Client: How does a nanobody grip a mostly helical patch where small alanines and glycines lie among charged side chains? The target is a putative pterin-4-alpha-carbinolamine dehydratase from Actinomycetes.

Target sequence, possibly a single domain: MSKRTLLTEDEIAAGLAALPDWQREGGAIRRTAETADFRTAIRVVDQVAEAAEELDHHPDIDIRWRTLTFVLSTHSAGGLTGLDLTMAARIDRSLREA

Starting nanobody: QVKLEESGGGLVQAGGSLRLSCAASERTSDIYSMAWFRQAPGAEREFVAVIDLSGGRTYYADSVKGRFTISRDNAKVTVYLQMNNLKREDTAVYFCAVSTEGYLTLKKEDYAYWGQGTQVTVSS

The predicted pose of the binder on its target:
Amino acid sequence: MSKRTLLTEDEIAAGLAALPDWQREGGAIRRTAETADFRTAIRVVDQVAEAAEELDHHPDIDIRWRTLTFVLSTHSAGGLTGLDLTMAARIDRSLREA
Amino acid sequence: QVKLEESGGGLVQAGGSLRLSCAASERTSDIYSMAWFRQAPGAEREFVAVIDLSGGRTYYADSVKGRFTISRDNAKVTVYLQMNNLKREDTAVYFCAVSTEGYLTLKKEDYAYWGQGTQVTVSS
């Protein structure tokens, strides 16, 4: 099973049905979130980094004080794959638990 | 190992209804979603419906939208498939499956555990 295979449009729609805070932008998905303070924002980023290393799949991360923006795509595949959805779910978990 | 037990299959006339149930043998925190797939004779197993167990979000194959409803009982790690207005093309063995992926997926390869299936036969 390869998680780096491009998802079909129906597969993307199914995945995003349970990821309502993520917005599709072309070949990527994006979420912006605010945390309680800067220290919390950094803690979330550290947790996301651990998940990204486990999956060998890394989001673009923008940190502006306590506002975080995450962008996911699979560049080697030219679009969205199951790894993007997996990372999105892991990011949501870190934000929820913060 | 999660074991899945389907029930509720049978013979029904076209236009009729059936309700399938699937119970998981244990509650584990890594079970994310449960789905129904089906396989007609000579065909590949195809996706029918999926529900995430925590949020209750669902997704349906186009061929069953408006006729089938997937639902869950959080207390029992059990899902149901209510099948209304059944058609002859719905005849198949229906399989329950569990995914530990963190997102809803249509891909049978993403499902780690499968039931043995329950036969649904729709007569004309």

Consultant: Small residues offer little to hold, so shapes must match closely, while buried charges need partners. Every structure and outcome here comes from computer prediction, not from experiment. Numbering is sequential along each chain, with no antibody scheme.

Initially, the binder's CDR2 loop rests Arg57 on the target's Ala18 and Pro20, and Tyr59 on Ala13 and Ala14. Its CDR3 loop reaches the target's N-terminal stretch and the helix carrying Gly82 and Leu85.

Client: With that design as the running best, what do the binder replacements p.Tyr59His and p.Glu109Leu do?

Consultant: The modelled interaction gets much weaker. Histidine puts a smaller, more polar ring where Tyr59 covers the target's alanines, and leucine removes the charge from Glu109, which lies against target Met1. No reliable pose emerges, so neither can be singled out.

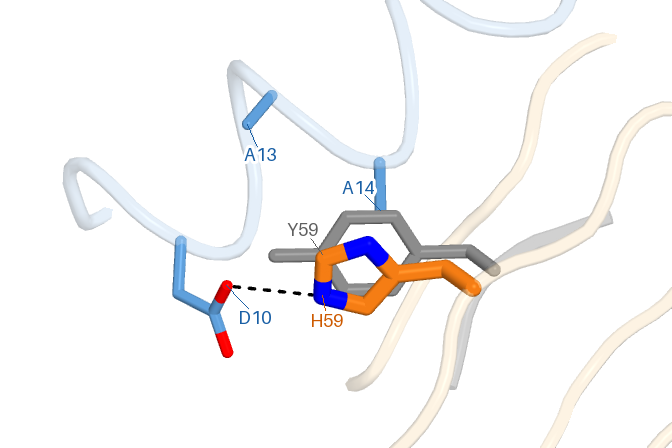
Close-up of p.Tyr59His near target Asp10, Ala13 and Ala14, with the old side chain gray, the new one orange and target residues blue. In every panel, a dashed line is a polar contact in that particular model; only those that persist from model to model count as bonds in the text.

Client: What about p.Arg57Glu with p.Leu106Tyr?

Consultant: This candidate is a far poorer predicted binder, with no dependable placement. Position 57 reverses charge and loses length beside target Ala18 and Pro20. Leu106, in CDR3, nestles against target Asp10, Glu11 and Ala14, where tyrosine may be too bulky.

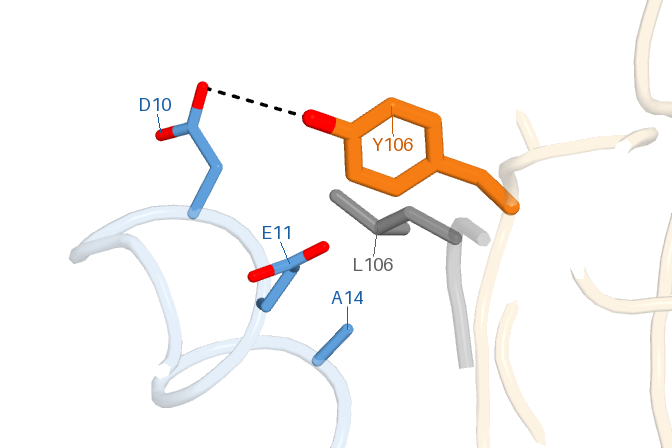
Position 106 with p.Leu106Tyr, beside target Asp10, Glu11 and Ala14.

Client: And p.Tyr59Phe with p.Glu101Arg?

Consultant: The modelled interface deteriorates. Phenylalanine still covers target Ala13 and Ala14, but arginine gives up the salt bridge from CDR3's Glu101 to target Lys3 and finds no lasting partner. Binder Leu106 also leaves Ala14. The charge reversal is the likelier cause, though it is not isolated.

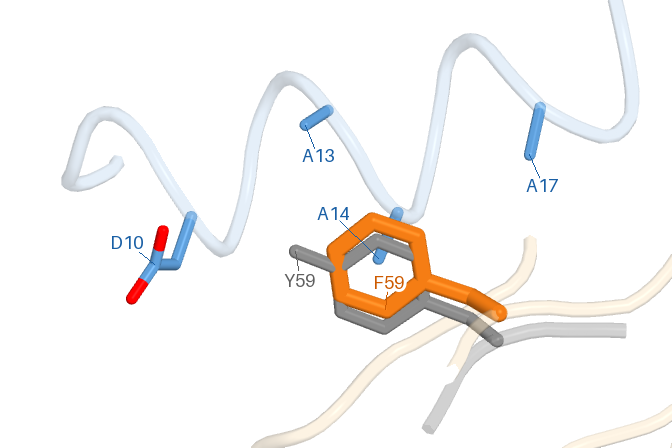
The replacement p.Tyr59Phe near target Asp10, Ala13, Ala14 and Ala17.

Client: How does p.Tyr103Asn fare alongside p.Leu106His?

Consultant: Predicted binding is much poorer, and the pose is uncertain. Tyr103, in CDR3, lies over target Gly82 and Leu85, a surface asparagine would probably cover poorly. Histidine meanwhile puts a polar ring in place of leucine's hydrocarbon.

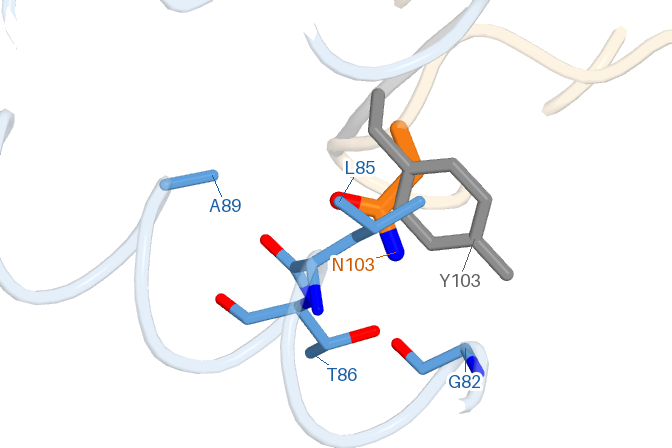
The p.Tyr103Asn variant laid onto the earlier design's pose, with target Gly82, Leu85, Thr86 and Ala89.

Client: Suppose the candidate has p.Leu106Asn and p.Lys107Tyr.

Consultant: The modelled interaction weakens sharply, leaving no trustworthy pose. Both original residues lean on target Glu11. The pair removes a nonpolar side chain and a positive charge beside an acidic patch, and either loss could matter.

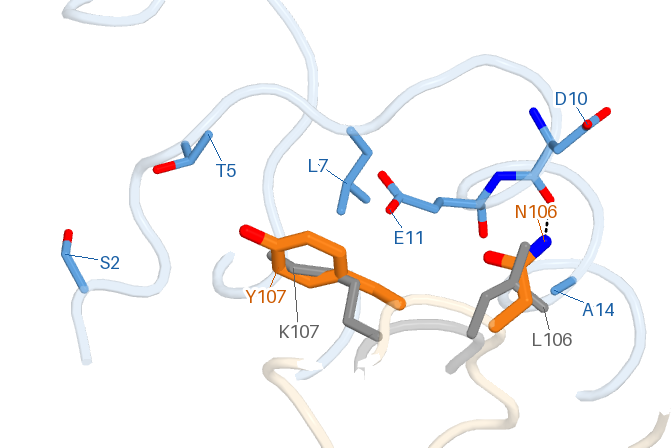
The replacements p.Leu106Asn and p.Lys107Tyr near target Asp10, Glu11 and Ala14.

Client: What happens with p.Ile31Phe and p.Leu106Ile?

Consultant: The modelled interface improves, and this becomes the running best. Isoleucine stays against target Asp10 and Glu11, presumably along their carbon portions, but lets go of Ala14. Position 31, in CDR1, has no stable target contact before or after. These contacts don't explain the gain or assign the credit.

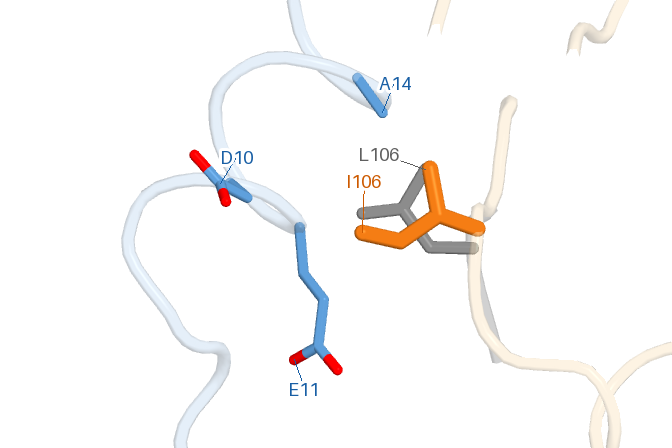
Close-up of p.Leu106Ile with target Asp10, Glu11 and Ala14.

Client: From there, p.Tyr103Trp alone?

Consultant: The modelled interaction is essentially unchanged. Tyr103 now touches target Thr86 as well as Gly82 and Leu85. Tryptophan keeps those contacts and hydrogen-bonds to Thr86, while binder Arg57 gains a hydrogen bond to the backbone of target Ala17. New bonds need not help, perhaps because they replace bonds to water. Tyrosine stays.

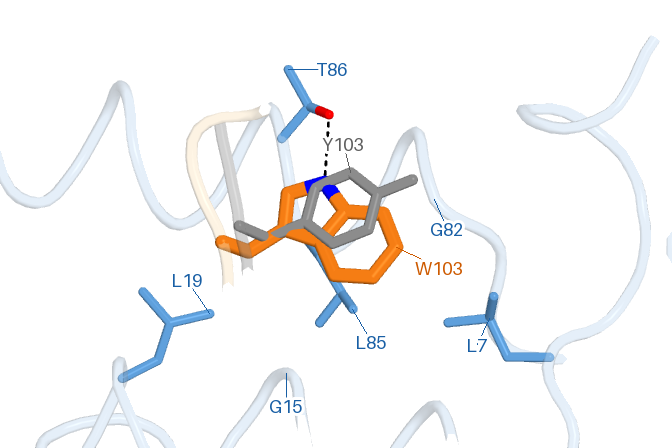
The replacement p.Tyr103Trp among target Gly15, Gly82, Leu85 and Thr86.

Client: Then p.Tyr32Arg with p.Ile106His?

Consultant: That makes a much poorer predicted binder, without a credible pose. Tyr32, in CDR1, only grazes target Ala18, which offers arginine no charge partner. Histidine at 106 again features in a large loss, suggesting a poor fit against target Asp10 and Glu11, though again it has company.

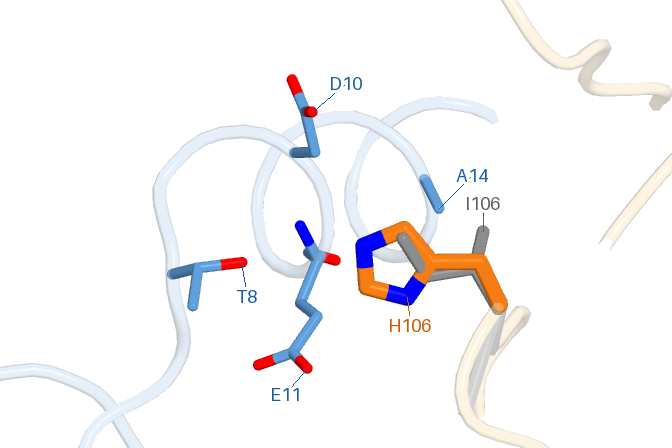
The p.Ile106His variant superimposed on the earlier design's pose, near target Asp10, Glu11 and Ala14.

Client: What of p.Tyr59Asn with p.Lys107Arg?

Consultant: The modelled interface deteriorates badly. Arginine keeps lysine's contact with target Glu11, forms a salt bridge to it and reaches Leu7. But where Tyr59 now spans target Ala13, Ala14 and Ala17, asparagine touches only Ala14. That lost cover plausibly outweighs anything arginine adds.

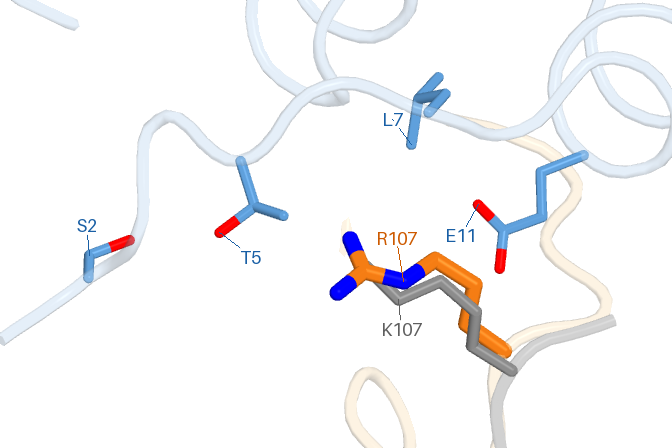
Close-up of p.Lys107Arg beside target Leu7 and Glu11.

Client: And p.Tyr59Lys with p.Glu101Ile?

Consultant: The modelled interaction is far weaker, and the binder cannot be placed with confidence. Lysine brings a charge to the target's nonpolar alanines, while isoleucine cannot form a salt bridge with target Lys3. Both could contribute.

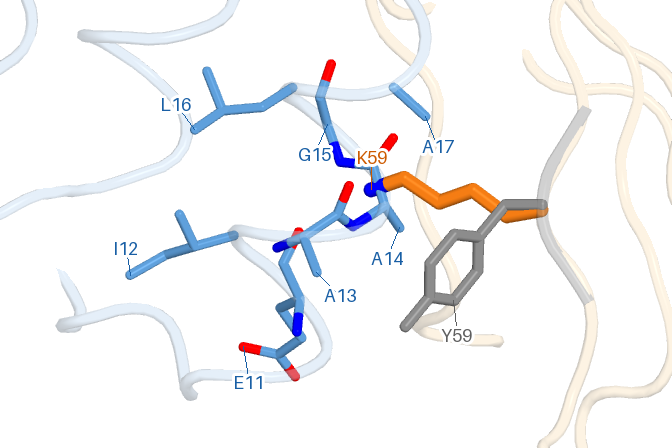
The p.Tyr59Lys variant laid onto the earlier design's pose, near target Ala13, Ala14 and Ala17.

Client: What does p.Tyr103Lys do by itself?

Consultant: It gives a poorer predicted binder. Lysine still reaches target Gly82 and Leu85 but misses Thr86. The binder also loses Glu101's salt bridge with target Lys3 and the backbone-to-backbone hydrogen bond from Leu104 to target Gly15. A broad ring at 103 may therefore help seat the surrounding loop.

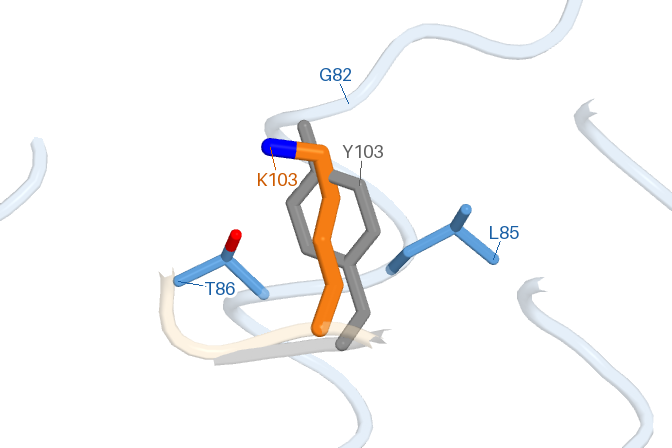
Position 103 with p.Tyr103Lys, facing target Gly82, Leu85 and Thr86.

Client: How about p.Phe31Leu with p.Lys107Leu?

Consultant: The modelled interaction gets weaker. Leucine at 107 still meets target Glu11 but offers it no opposite charge, which may be the cost. Position 31 stays off the target, although an indirect effect remains possible.

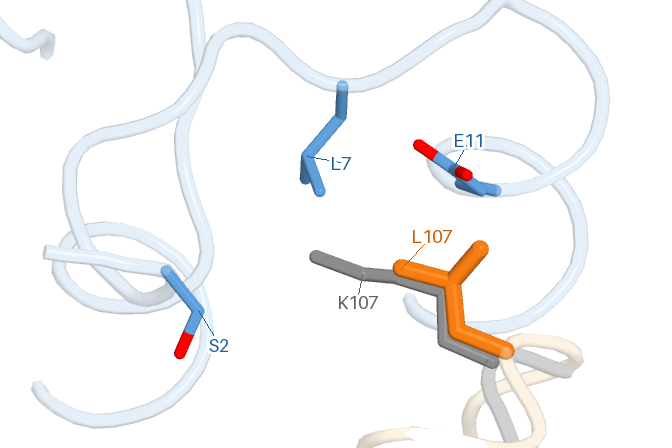
The replacement p.Lys107Leu near target Ser2, Leu7 and Glu11.

Client: And p.Tyr103Ala together with p.Leu104Trp?

Consultant: The modelled interface deteriorates severely, with no convincing pose. Alanine removes the ring covering target Gly82, Leu85 and Thr86. Leu104 sits against target Ala18 with its backbone bonded to Gly15, so tryptophan might crowd a close approach.

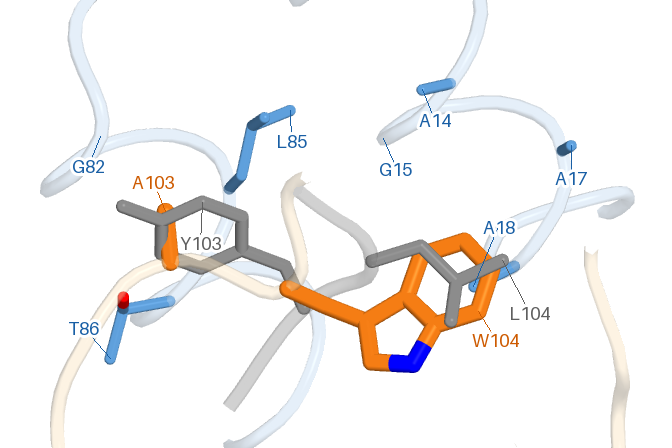
Close-up of p.Tyr103Ala and p.Leu104Trp with target Gly15, Ala18, Gly82, Leu85 and Thr86.

Client: What comes of p.Asp52Thr with p.Asp110Asn?

Consultant: A better predicted binder, and both replacements enter the running best. Position 52, in CDR2, just brushes target Ala18 either way, and 110, in CDR3, has no persistent target contact. Binder Leu104 even loses its bond to target Gly15. Shedding negative charge might suit this partly acidic site, but the contacts offer no explanation.

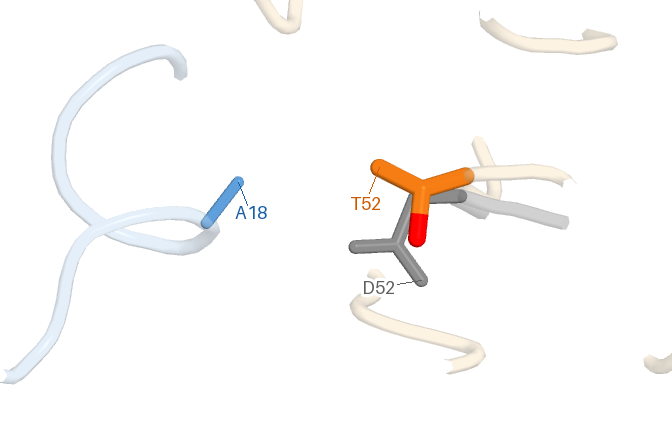
The replacement p.Asp52Thr beside target Ala18.

Client: Does p.Ala112Val change anything?

Consultant: The modelled interface holds about level. Neither side chain at this CDR3 position engages the target steadily, so the extra bulk apparently has nothing to act on. Alanine stays.

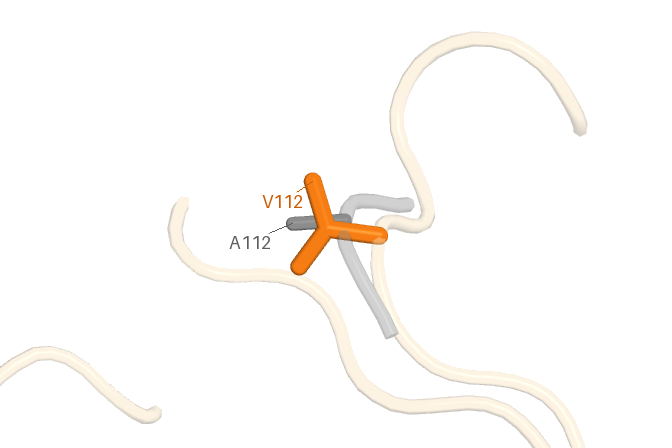
Close-up of p.Ala112Val, with no target residue near enough to draw.

Client: What about p.Thr58Val with p.Tyr59Val?

Consultant: The modelled interaction weakens. Position 58 loses its faint touch on target Ala17, and valine at 59 keeps only Ala14. Binder Leu104 picks up Ala14 too, but that seemingly cannot make up for the missing ring.

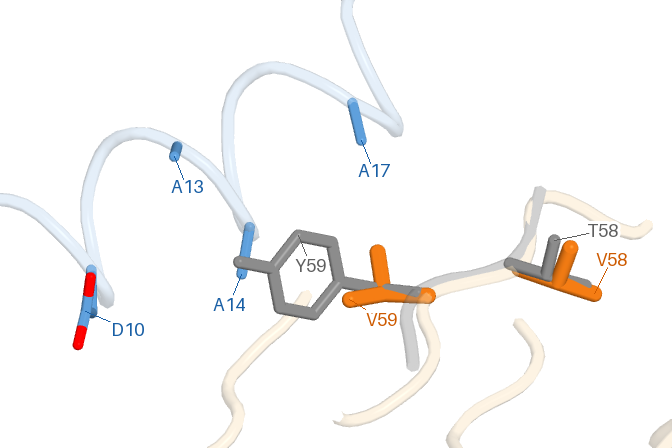
The replacements p.Thr58Val and p.Tyr59Val near target Ala13, Ala14 and Ala17.

Client: And p.Gly102Glu?

Consultant: The modelled interaction gets stronger, making this the running best. Gly102, in CDR3, merely skims target Leu85, Thr86 and Ala89. Glutamate extends against Thr86 and Arg90 and forms a salt bridge with Arg90, while binder Leu104 regains its backbone bond to target Gly15. This replacement alone earns the gain, probably by supplying an opposite charge where there was no side chain.

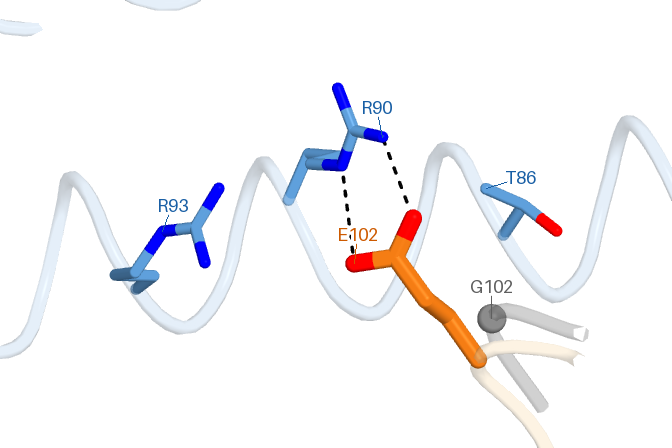
Close-up of p.Gly102Glu with target Thr86, Arg90 and Arg93.

Client: What does p.Tyr59Leu do?

Consultant: The candidate is a far poorer predicted binder. Leucine touches target Ala14 but leaves Ala13 and Ala17. With nothing else replaced, this suggests that being hydrophobic is not enough: tyrosine's long, flat shape seems to suit the shallow surface.

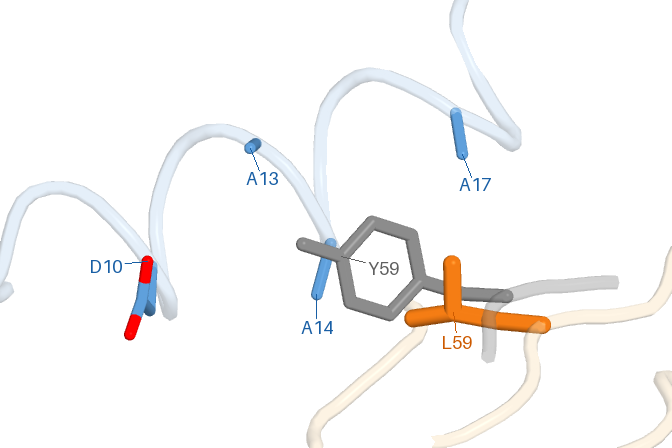
The replacement p.Tyr59Leu near target Asp10, Ala13, Ala14 and Ala17.

Client: Which design comes out best overall?

Consultant: The one carrying p.Ile31Phe, p.Asp52Thr, p.Gly102Glu, p.Leu106Ile and p.Asp110Asn. It is a far better predicted binder than the start, with a confidently modelled interface.

Final nanobody: QVKLEESGGGLVQAGGSLRLSCAASERTSDFYSMAWFRQAPGAEREFVAVITLSGGRTYYADSVKGRFTISRDNAKVTVYLQMNNLKREDTAVYFCAVSTEEYLTIKKENYAYWGQGTQVTVSS

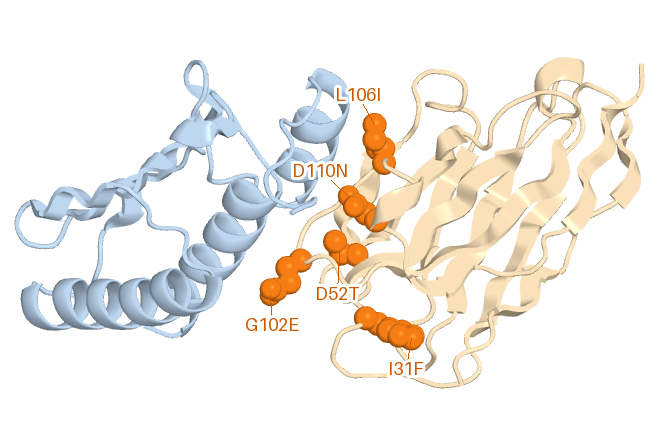
The whole final complex, with the target pale blue, the binder pale orange and side chains that differ from the start as orange spheres.

Client: So what does this target want from a binder?

Consultant: The predictions favor aromatic rings over its small residues: tyrosine at binder position 59, across target Ala13, Ala14 and Ala17, and tyrosine or tryptophan at 103, over Gly82 and Leu85. They also favor matched charges, most clearly binder Glu102 against target Arg90. The cases for Glu101 against target Lys3 and a positive residue at 107 beside target Glu11 rest on paired replacements.

So does the preference for isoleucine or leucine at 106, against target Asp10 and Glu11. Binder Arg57 and Leu104 complete the interface around target Ala18, with Leu104's backbone bonded to Gly15.

The predictions argue against giving up the ring at 59 or 103 and, less firmly, against polar or bulky residues at 106, a large ring at 104 and losing the acid at 101.